Scientist: The surface this minibinder covers is a patch of strands and adjoining loops on a helicase from Nitrospinota, possibly just one domain of that protein.

The target sequence is: MPRVLKFKVNIETGKQGPNETVNFCFNNHKMPFENVIGSNESDAIFEGSFDVNSFAHSLTLVGPEKGKWDVEKVTVDYECEGEEPYVVKWGAVTLDETTEMNLWQDPPAPMFDV

The 93-residue starting binder is: SLLIRRKFYRAFKRLARLMAKDPKTQFASVLGFISDSFKEHLEHAFEEAARKKKSRKELNKAIDEVYEWSYKKLEKALKSYLKDKKAKGLLNN

Co-folded model of the target and the binder:
């Protein structure tokens, strides 16, 4: 189980943008992003990060409190202890107040067997 | 050292008192995150010391490091909470 030092997101919002505080849920703790640039308004780009320095059990993007959020693309930059930085991309999903989107993926295996 | 450990407990207690008076704040979960992270890192430090047969001095250094960055995380959480509360309080005046 890797220790995540920090992660950074870039989130592209489609037509339905709730324009709310953007939260993630790490190890069942719902928290707002830090170092926020932009918003989750309609057709906007949101960037945020969090200095975690903790062992990853789960990580999700939390749906809006009201209405719907058309998430078109999420790019996550992970920095894990003892690993090379890596990027995970997630496709489109529409979130609401009852849903969350998985952001977590373990570091990739070494690329020796191409 | 005993100094960083005292700083941690004092800061934790202060933030816990604030969250008790403001239980609906989004920062209540941040305190829970710091508490769980602290416990897990402390356990990891003891387990790693046993596995690698670290000296008592090496173990105490690892423990102090867990206290230090947990304390720094508490300070950042407190600053963020007070900033958020000030912004909301200004809207009510």
């Amino acid at each position: 189980m890797p220790r995540v030092l920090k992660f950074k997101v870039n989130i592209e919002t489609g037509k339905q943008g709730p324009n709310e505080t953007v939260n993630f849920c790490f190890n069942n703790h719902k928290m707002p992003f830090e170092n926020v640039i932009g918003s989750n308004e309609s057709d906007a780009i949101f960037e945020g990060s969090f200095d975690v320095n903790s062992f990853a059990h789960s990580l999700t993007l939390v749906g809006p409190e009201k209405g719907k959020w058309d998430v078109e693309k999420v790019t996550v930059d992970y920095e894990c202890e003892g690993e090379e930085p890596y990027v995970v991309k997630w496709g489109a999903v529409t979130l609401d107040e009852t849903t969350e989107m998985n952001l977590w993926q373990d570091p990739p295996a070494p690329m020796f067997d191409v | 050292s005993l100094l960083i450990r005292r700083k941690f407990y004092r800061a934790f207690k202060r933030l816990a008192r604030l969250m008790a008076k403001d239980p609906k704040t989004q920062f209540a979960s941040v305190l829970g995150f710091i508490s769980d992270s602290f416990k897990e890192h402390l356990e990891h430090a003891f387990e790693e010391a046993a596995r690698k047969k670290k000296s008592r001095k090496e173990l105490n250094k690892a423990i102090d490091e867990v206290y230090e960055w947990s304390y720094k995380k508490l300070e950042k959480a407190l600053k963020s909470y007070l900033k958020d509360k000030k912004a909301k309080g200004l809207l009510n005046n």

How do they meet?

Colleague: Binder helix 2 lies across the patch, with helix 3 alongside. Every structure and binding outcome here comes from computation, not experiment. Each design mutates the parent sequence, meaning the best binder so far.

Scientist: What happens with serine 37 to glutamate, in helix 2?

Colleague: Ser37 hydrogen-bonds to target Ser54. With glutamate, predicted binding is greatly reduced. No reliable pose emerges, but a long, charged side chain probably cannot fit where serine does.

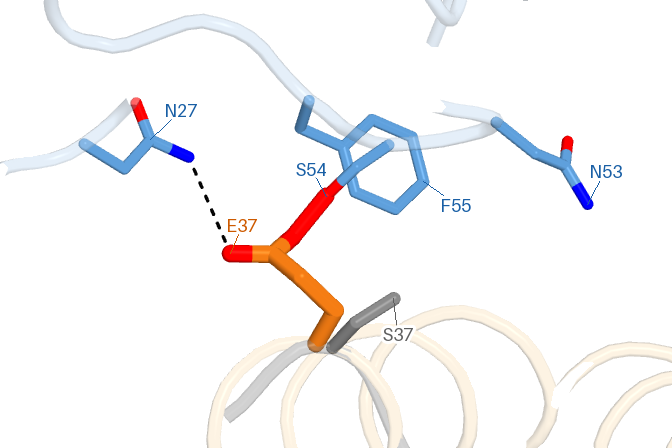
Serine 37 to glutamate, with the old side chain gray, the new one orange, and target residues including Asn53, Ser54 and Phe55 blue. Only one of the repeated predictions is pictured each time, with dashes for its possible hydrogen bonds; only those that persist from model to model count as bonds in the text.

Scientist: And phenylalanine 33 to tryptophan?

Colleague: Phe33, also in helix 2, nestles among target Phe26, His29, Met31, Phe50, Val52 and Ser54, with a backbone hydrogen bond to His29. The mutation is expected to reduce affinity. The binder's placement becomes uncertain, perhaps because the larger ring overfills this mostly hydrophobic pocket.

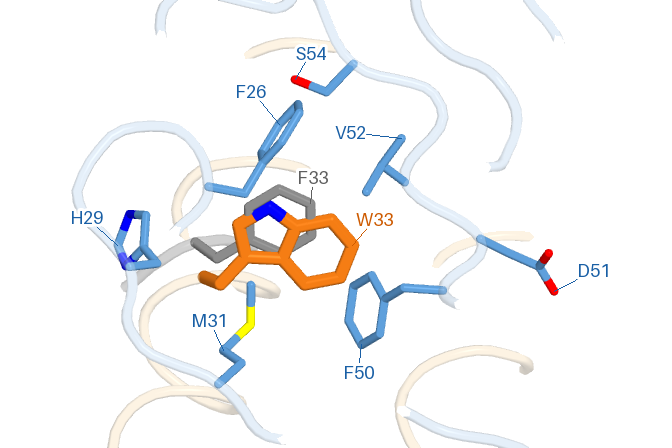
Phenylalanine 33 to tryptophan, among target Phe26, His29, Met31 and Phe50.

Scientist: What about phenylalanine 33 to tyrosine?

Colleague: This adds a hydroxyl to the ring occupying that pocket. Predicted binding is reduced, and no dependable complex results. Burying a hydroxyl without a partner may be the cost.

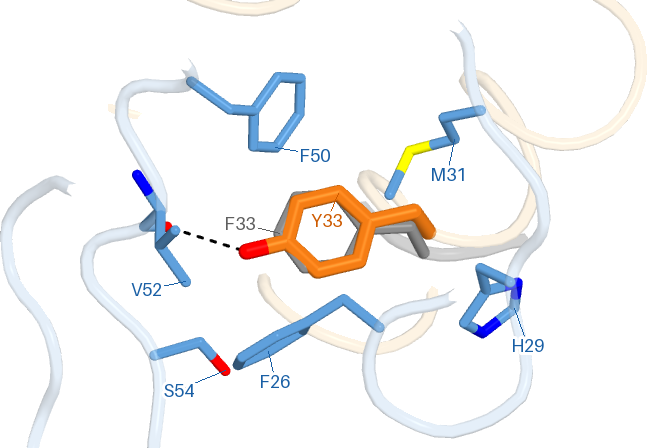
Phenylalanine 33 to tyrosine, among target Phe26, Met31, Phe50 and Val52.

Scientist: Suppose we combine glutamine 26 to asparagine with glutamate 40 to aspartate.

Colleague: Both sit in helix 2. Gln26 rests on target Pro32, while Glu40 lies against target Phe55 and hydrogen-bonds to His57. Together the mutations reduce predicted binding, leaving the pose unresolved. Shorter side chains may not reach their partners, though either mutation could be responsible.

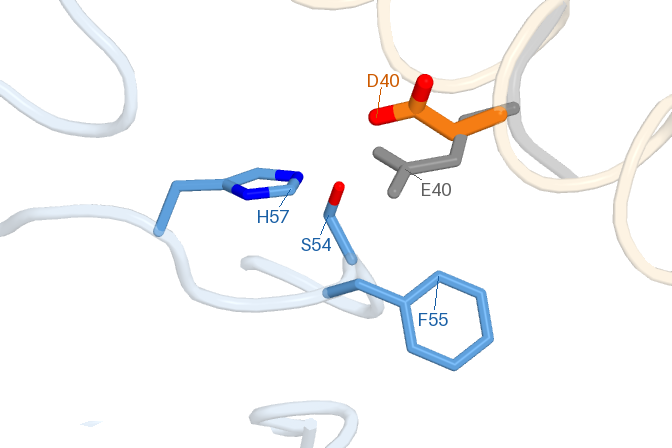
Glutamate 40 to aspartate, beside target Ser54, Phe55 and His57.

Scientist: In helix 3, what does lysine 76 to threonine do?

Colleague: Lys76 leans on target Glu34 and forms salt bridges with it and Asp51. Predicted binding is essentially unchanged, so the parent sequence stays. Thr76 still touches Glu34 without the salt bridges, suggesting that they contribute little. Elsewhere, binder Glu40 trades its hydrogen bond to target His57 for one to Ser54, which binder Ser37 releases.

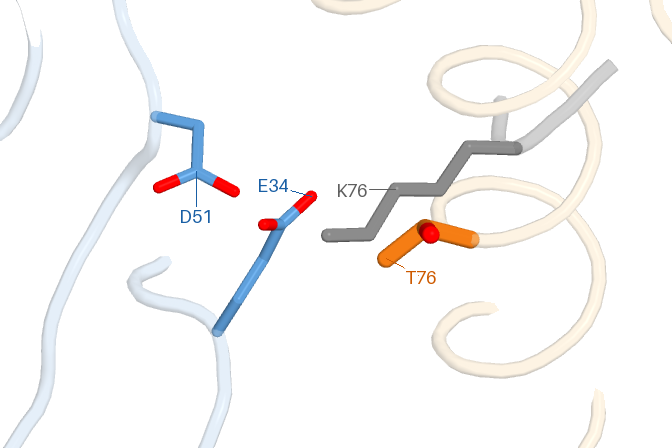
Lysine 76 to threonine, beside target Glu34 and Asp51.

Scientist: How does phenylalanine 33 to isoleucine fare?

Colleague: It replaces the ring lying against target Phe26, Met31 and Phe50 with a branched chain. Affinity is expected to be reduced. There is no trustworthy pose, but hydrophobicity alone seems insufficient, and the pocket probably suits a flat ring.

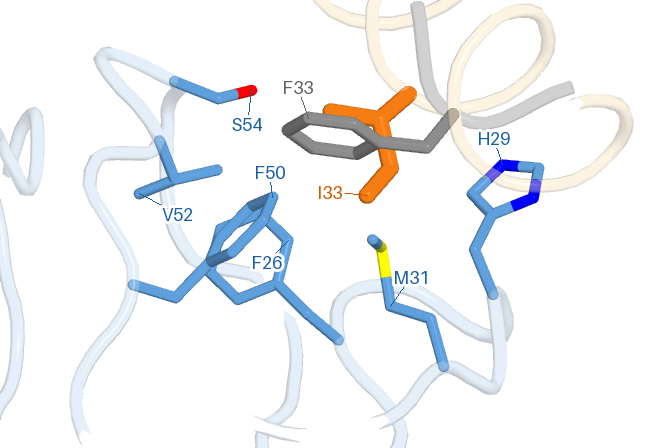
Phenylalanine 33 to isoleucine, among target Phe26, His29, Met31 and Phe50.

Scientist: And tryptophan 69 to threonine?

Colleague: Trp69, in helix 3, presses against target Asn53. Predicted binding is improved, and this design becomes the parent sequence. Thr69 only grazes Asn53, but binder Lys73 gains a hydrogen bond to that residue's backbone. Removing the bulky ring may let the helix settle more comfortably.

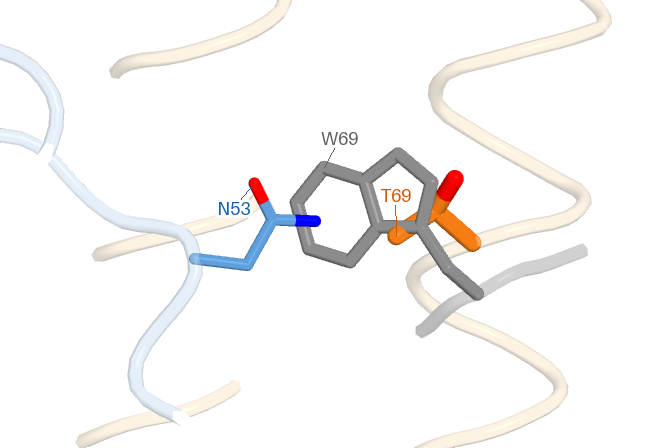
Tryptophan 69 to threonine, beside target Asn53.

Scientist: What about serine 37 to threonine with glutamate 40 to aspartate?

Colleague: Ser37 hydrogen-bonds to target Ser54, and Glu40 contacts target Phe55 and His57, hydrogen-bonding to the latter. The pair is expected to reduce affinity sharply, and the binder cannot be placed with confidence. An extra methyl may crowd position 37 while aspartate falls short, but neither effect is isolated.

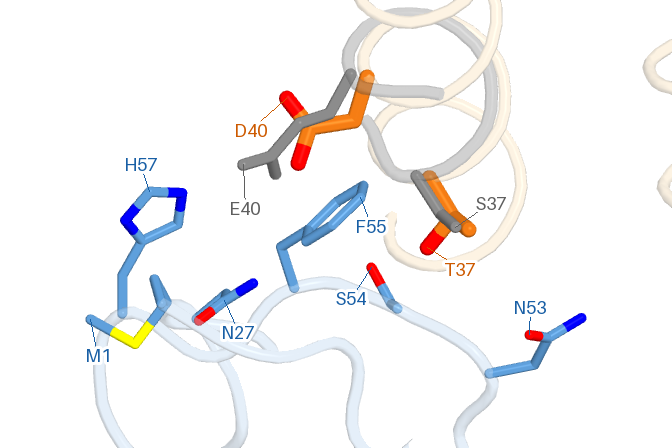
Serine 37 to threonine and glutamate 40 to aspartate, near target Asn53, Ser54, Phe55 and His57.

Scientist: What comes of aspartate 36 to lysine?

Colleague: Asp36, in helix 2, hydrogen-bonds to target His29. Predicted binding is greatly reduced, with no convincing pose. Lysine is longer, oppositely charged and unable to accept that hydrogen bond, any of which could matter.

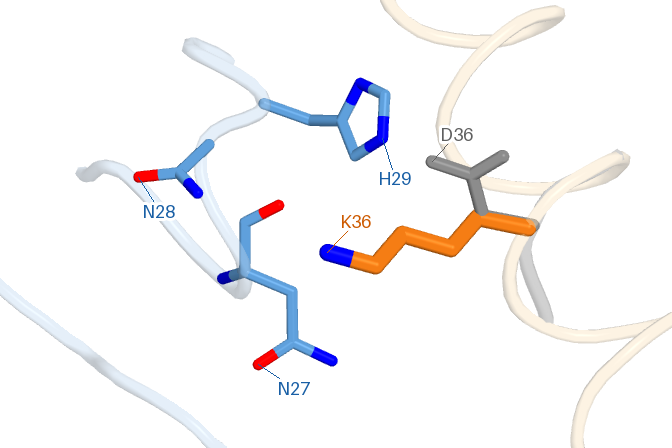
Aspartate 36 to lysine, overlaid on the parent sequence's pose near target Asn27, Asn28 and His29.

Scientist: And glycine 32 to alanine?

Colleague: Gly32, in helix 2, just brushes target His29. Alanine is expected to enhance affinity and joins the parent sequence. Its own contact remains marginal, but binder Lys76 regains a salt bridge to target Asp51, and binder Ser80 gains a hydrogen bond to target Glu34. Alanine favors helices more than glycine does, so it plausibly steadies this one.

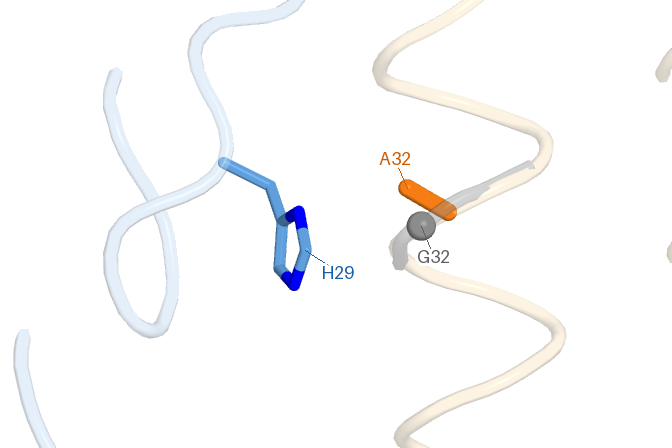
Glycine 32 to alanine, beside target His29.

Scientist: How about glutamine 26 to tyrosine?

Colleague: Gln26 sits against target Pro32. This design shows a large reduction in predicted binding. Aromatic rings often stack well on proline, and without a credible pose, the contacts offer no explanation.

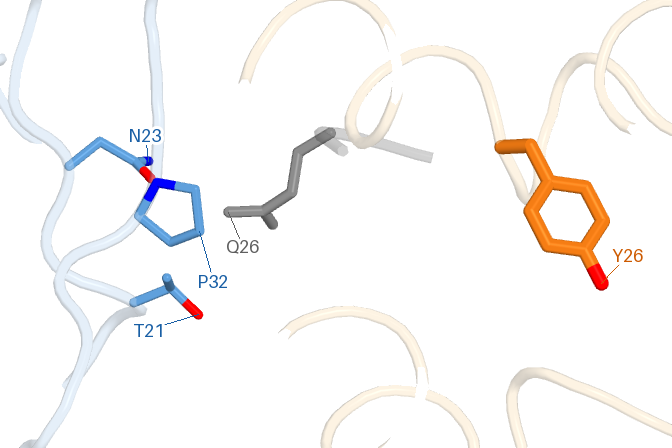
Glutamine 26 to tyrosine, overlaid on the parent sequence's pose near target Thr21, Asn23 and Pro32.

Scientist: What if alanine 32 to glutamine accompanies histidine 41 to tryptophan?

Colleague: Ala32 hardly reaches target His29, while His41, further along helix 2, rests on target Ser54 and Phe55. Predicted binding is reduced. Gln32 now lies against His29, and Trp41 against target Arg3 and Phe55. Binder Glu65 gains a salt bridge to Arg3 but also approaches target Glu81. That repulsion or the added bulk may outweigh the new contacts.

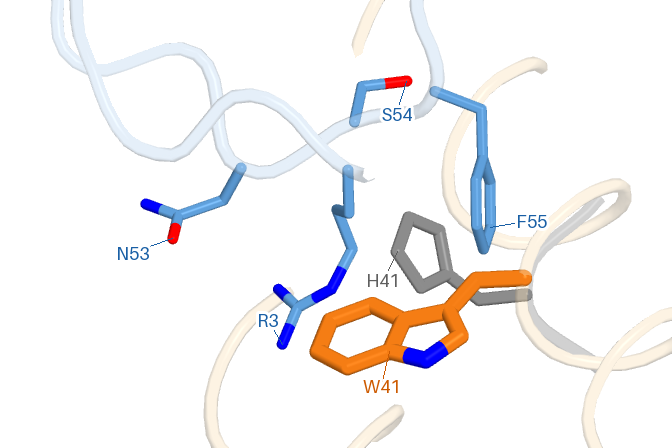
Histidine 41 to tryptophan, near target Arg3, Asn53, Ser54 and Phe55.

Scientist: And histidine 41 to asparagine with lysine 73 to methionine?

Colleague: His41 contacts target Ser54 and Phe55. Lys73, in helix 3, touches target Asn53 and hydrogen-bonds to the backbone of Val52 and Asn53. The combination improves predicted binding, so both mutations enter the parent sequence. Binder Asn41 and Ser37 now hydrogen-bond to the Asn53 backbone, and Met73 rests against that residue. Binder Lys76 settles against target Glu34, while binder Ser29 loses its bond to the backbone of target Lys30. A better fit around Asn53 seems likely, though neither mutation can take sole credit.

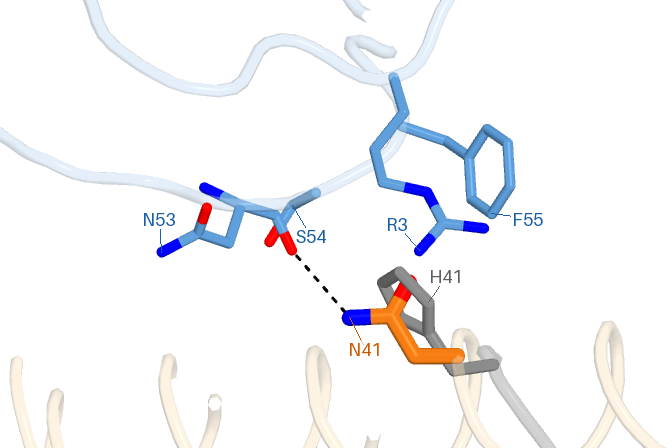
Histidine 41 to asparagine, near target Arg3, Asn53, Ser54 and Phe55.

Scientist: What does lysine 76 to histidine do?

Colleague: Lys76 touches target Glu34 and forms a salt bridge with Asp51. Predicted binding stays about level, and the parent sequence keeps lysine. His76 contacts Glu34 and hydrogen-bonds to it, perhaps offsetting the lost salt bridge. Binder Ser29 recovers its bond to target Lys30, while binder Phe27 leaves target Pro32.

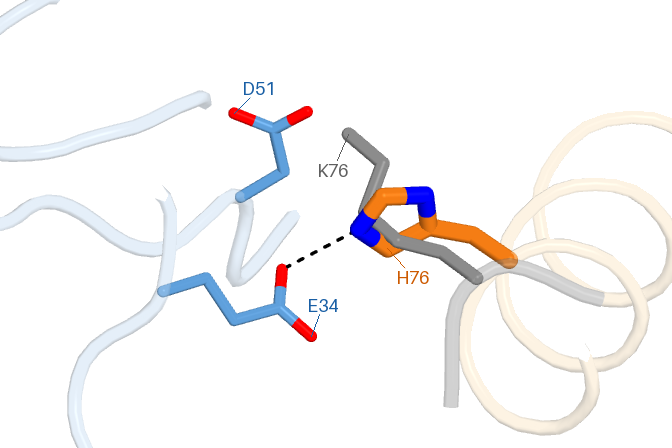
Lysine 76 to histidine, beside target Glu34 and Asp51.

Scientist: How about phenylalanine 27 to leucine with glutamate 40 to methionine?

Colleague: Phe27, in helix 2, lies on target Pro32, and Glu40 meets target Phe55 while hydrogen-bonding to His57. These mutations are expected to reduce affinity. Leu27 makes no lasting contact, and Met40 keeps Phe55 but loses the hydrogen bond. Binder Phe33 slips from target Ser54, and target Glu34 exchanges its bond with binder Ser80 for a salt bridge with binder Lys76. Either mutation could explain the decline.

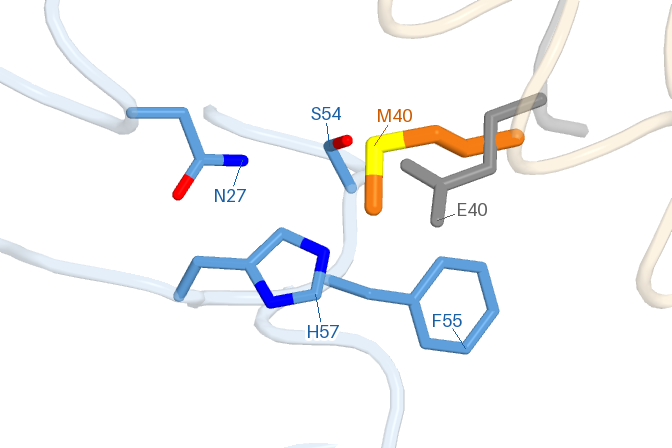
Glutamate 40 to methionine, near target Asn27, Ser54, Phe55 and His57.

Scientist: And glutamate 40 to valine alone?

Colleague: Glu40 starts with those same contacts to target Phe55 and His57. With valine, predicted binding is reduced. Val40 still touches Phe55 but cannot hydrogen-bond to His57, and binder Ser37 and Ser80 lose their bonds to target Ser54 and Glu34, respectively. Nonpolar contact apparently cannot replace glutamate's reach and polar tip.

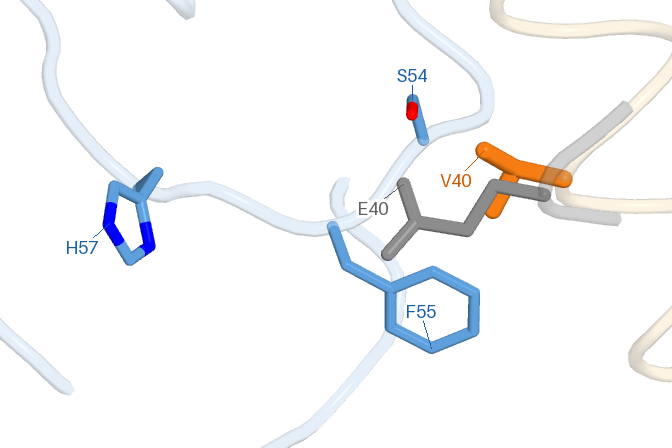
Glutamate 40 to valine, beside target Ser54, Phe55 and His57.

Scientist: Which design is best overall?

Colleague: The one combining glycine 32 to alanine, histidine 41 to asparagine, tryptophan 69 to threonine and lysine 73 to methionine. Its predicted binding is greatly improved over the start, and its interface is modelled with confidence.

Its sequence is: SLLIRRKFYRAFKRLARLMAKDPKTQFASVLAFISDSFKENLEHAFEEAARKKKSRKELNKAIDEVYETSYKMLEKALKSYLKDKKAKGLLNN

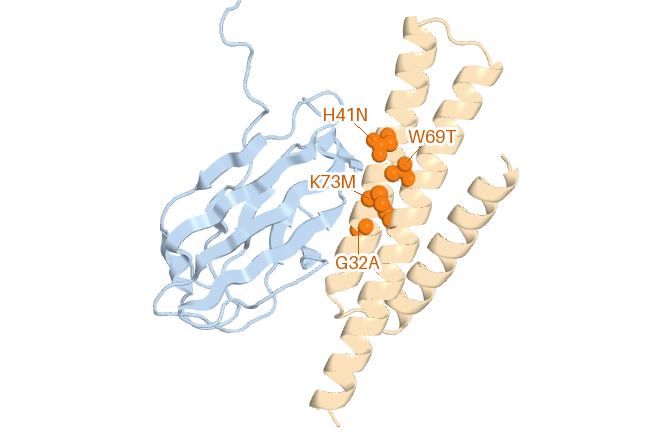
The whole final complex, with the target pale blue, the binder pale orange, and side chains that differ from the start as orange spheres.

Scientist: So what does this target want from a binder?

Colleague: The predictions favor a helix that places Phe33 in the pocket around target Phe26, Met31 and Phe50. Beside it, they favor polar side chains of particular lengths: binder Asp36 for target His29, a small Ser37 for target Ser54, and Glu40 for target Phe55 and His57. Binder Gln26 and Phe27 cover target Pro32, and alanine is preferred to glycine at binder position 32.

Around target Asn53, they favor a compact Thr69 on the binder, plus Asn41 and Met73 as a pair. Binder position 76 is more forgiving, tolerating threonine or histidine.

They argue against tryptophan, tyrosine or isoleucine at binder position 33 and valine at 40, and most strongly against tyrosine at 26, lysine at 36 and glutamate at 37.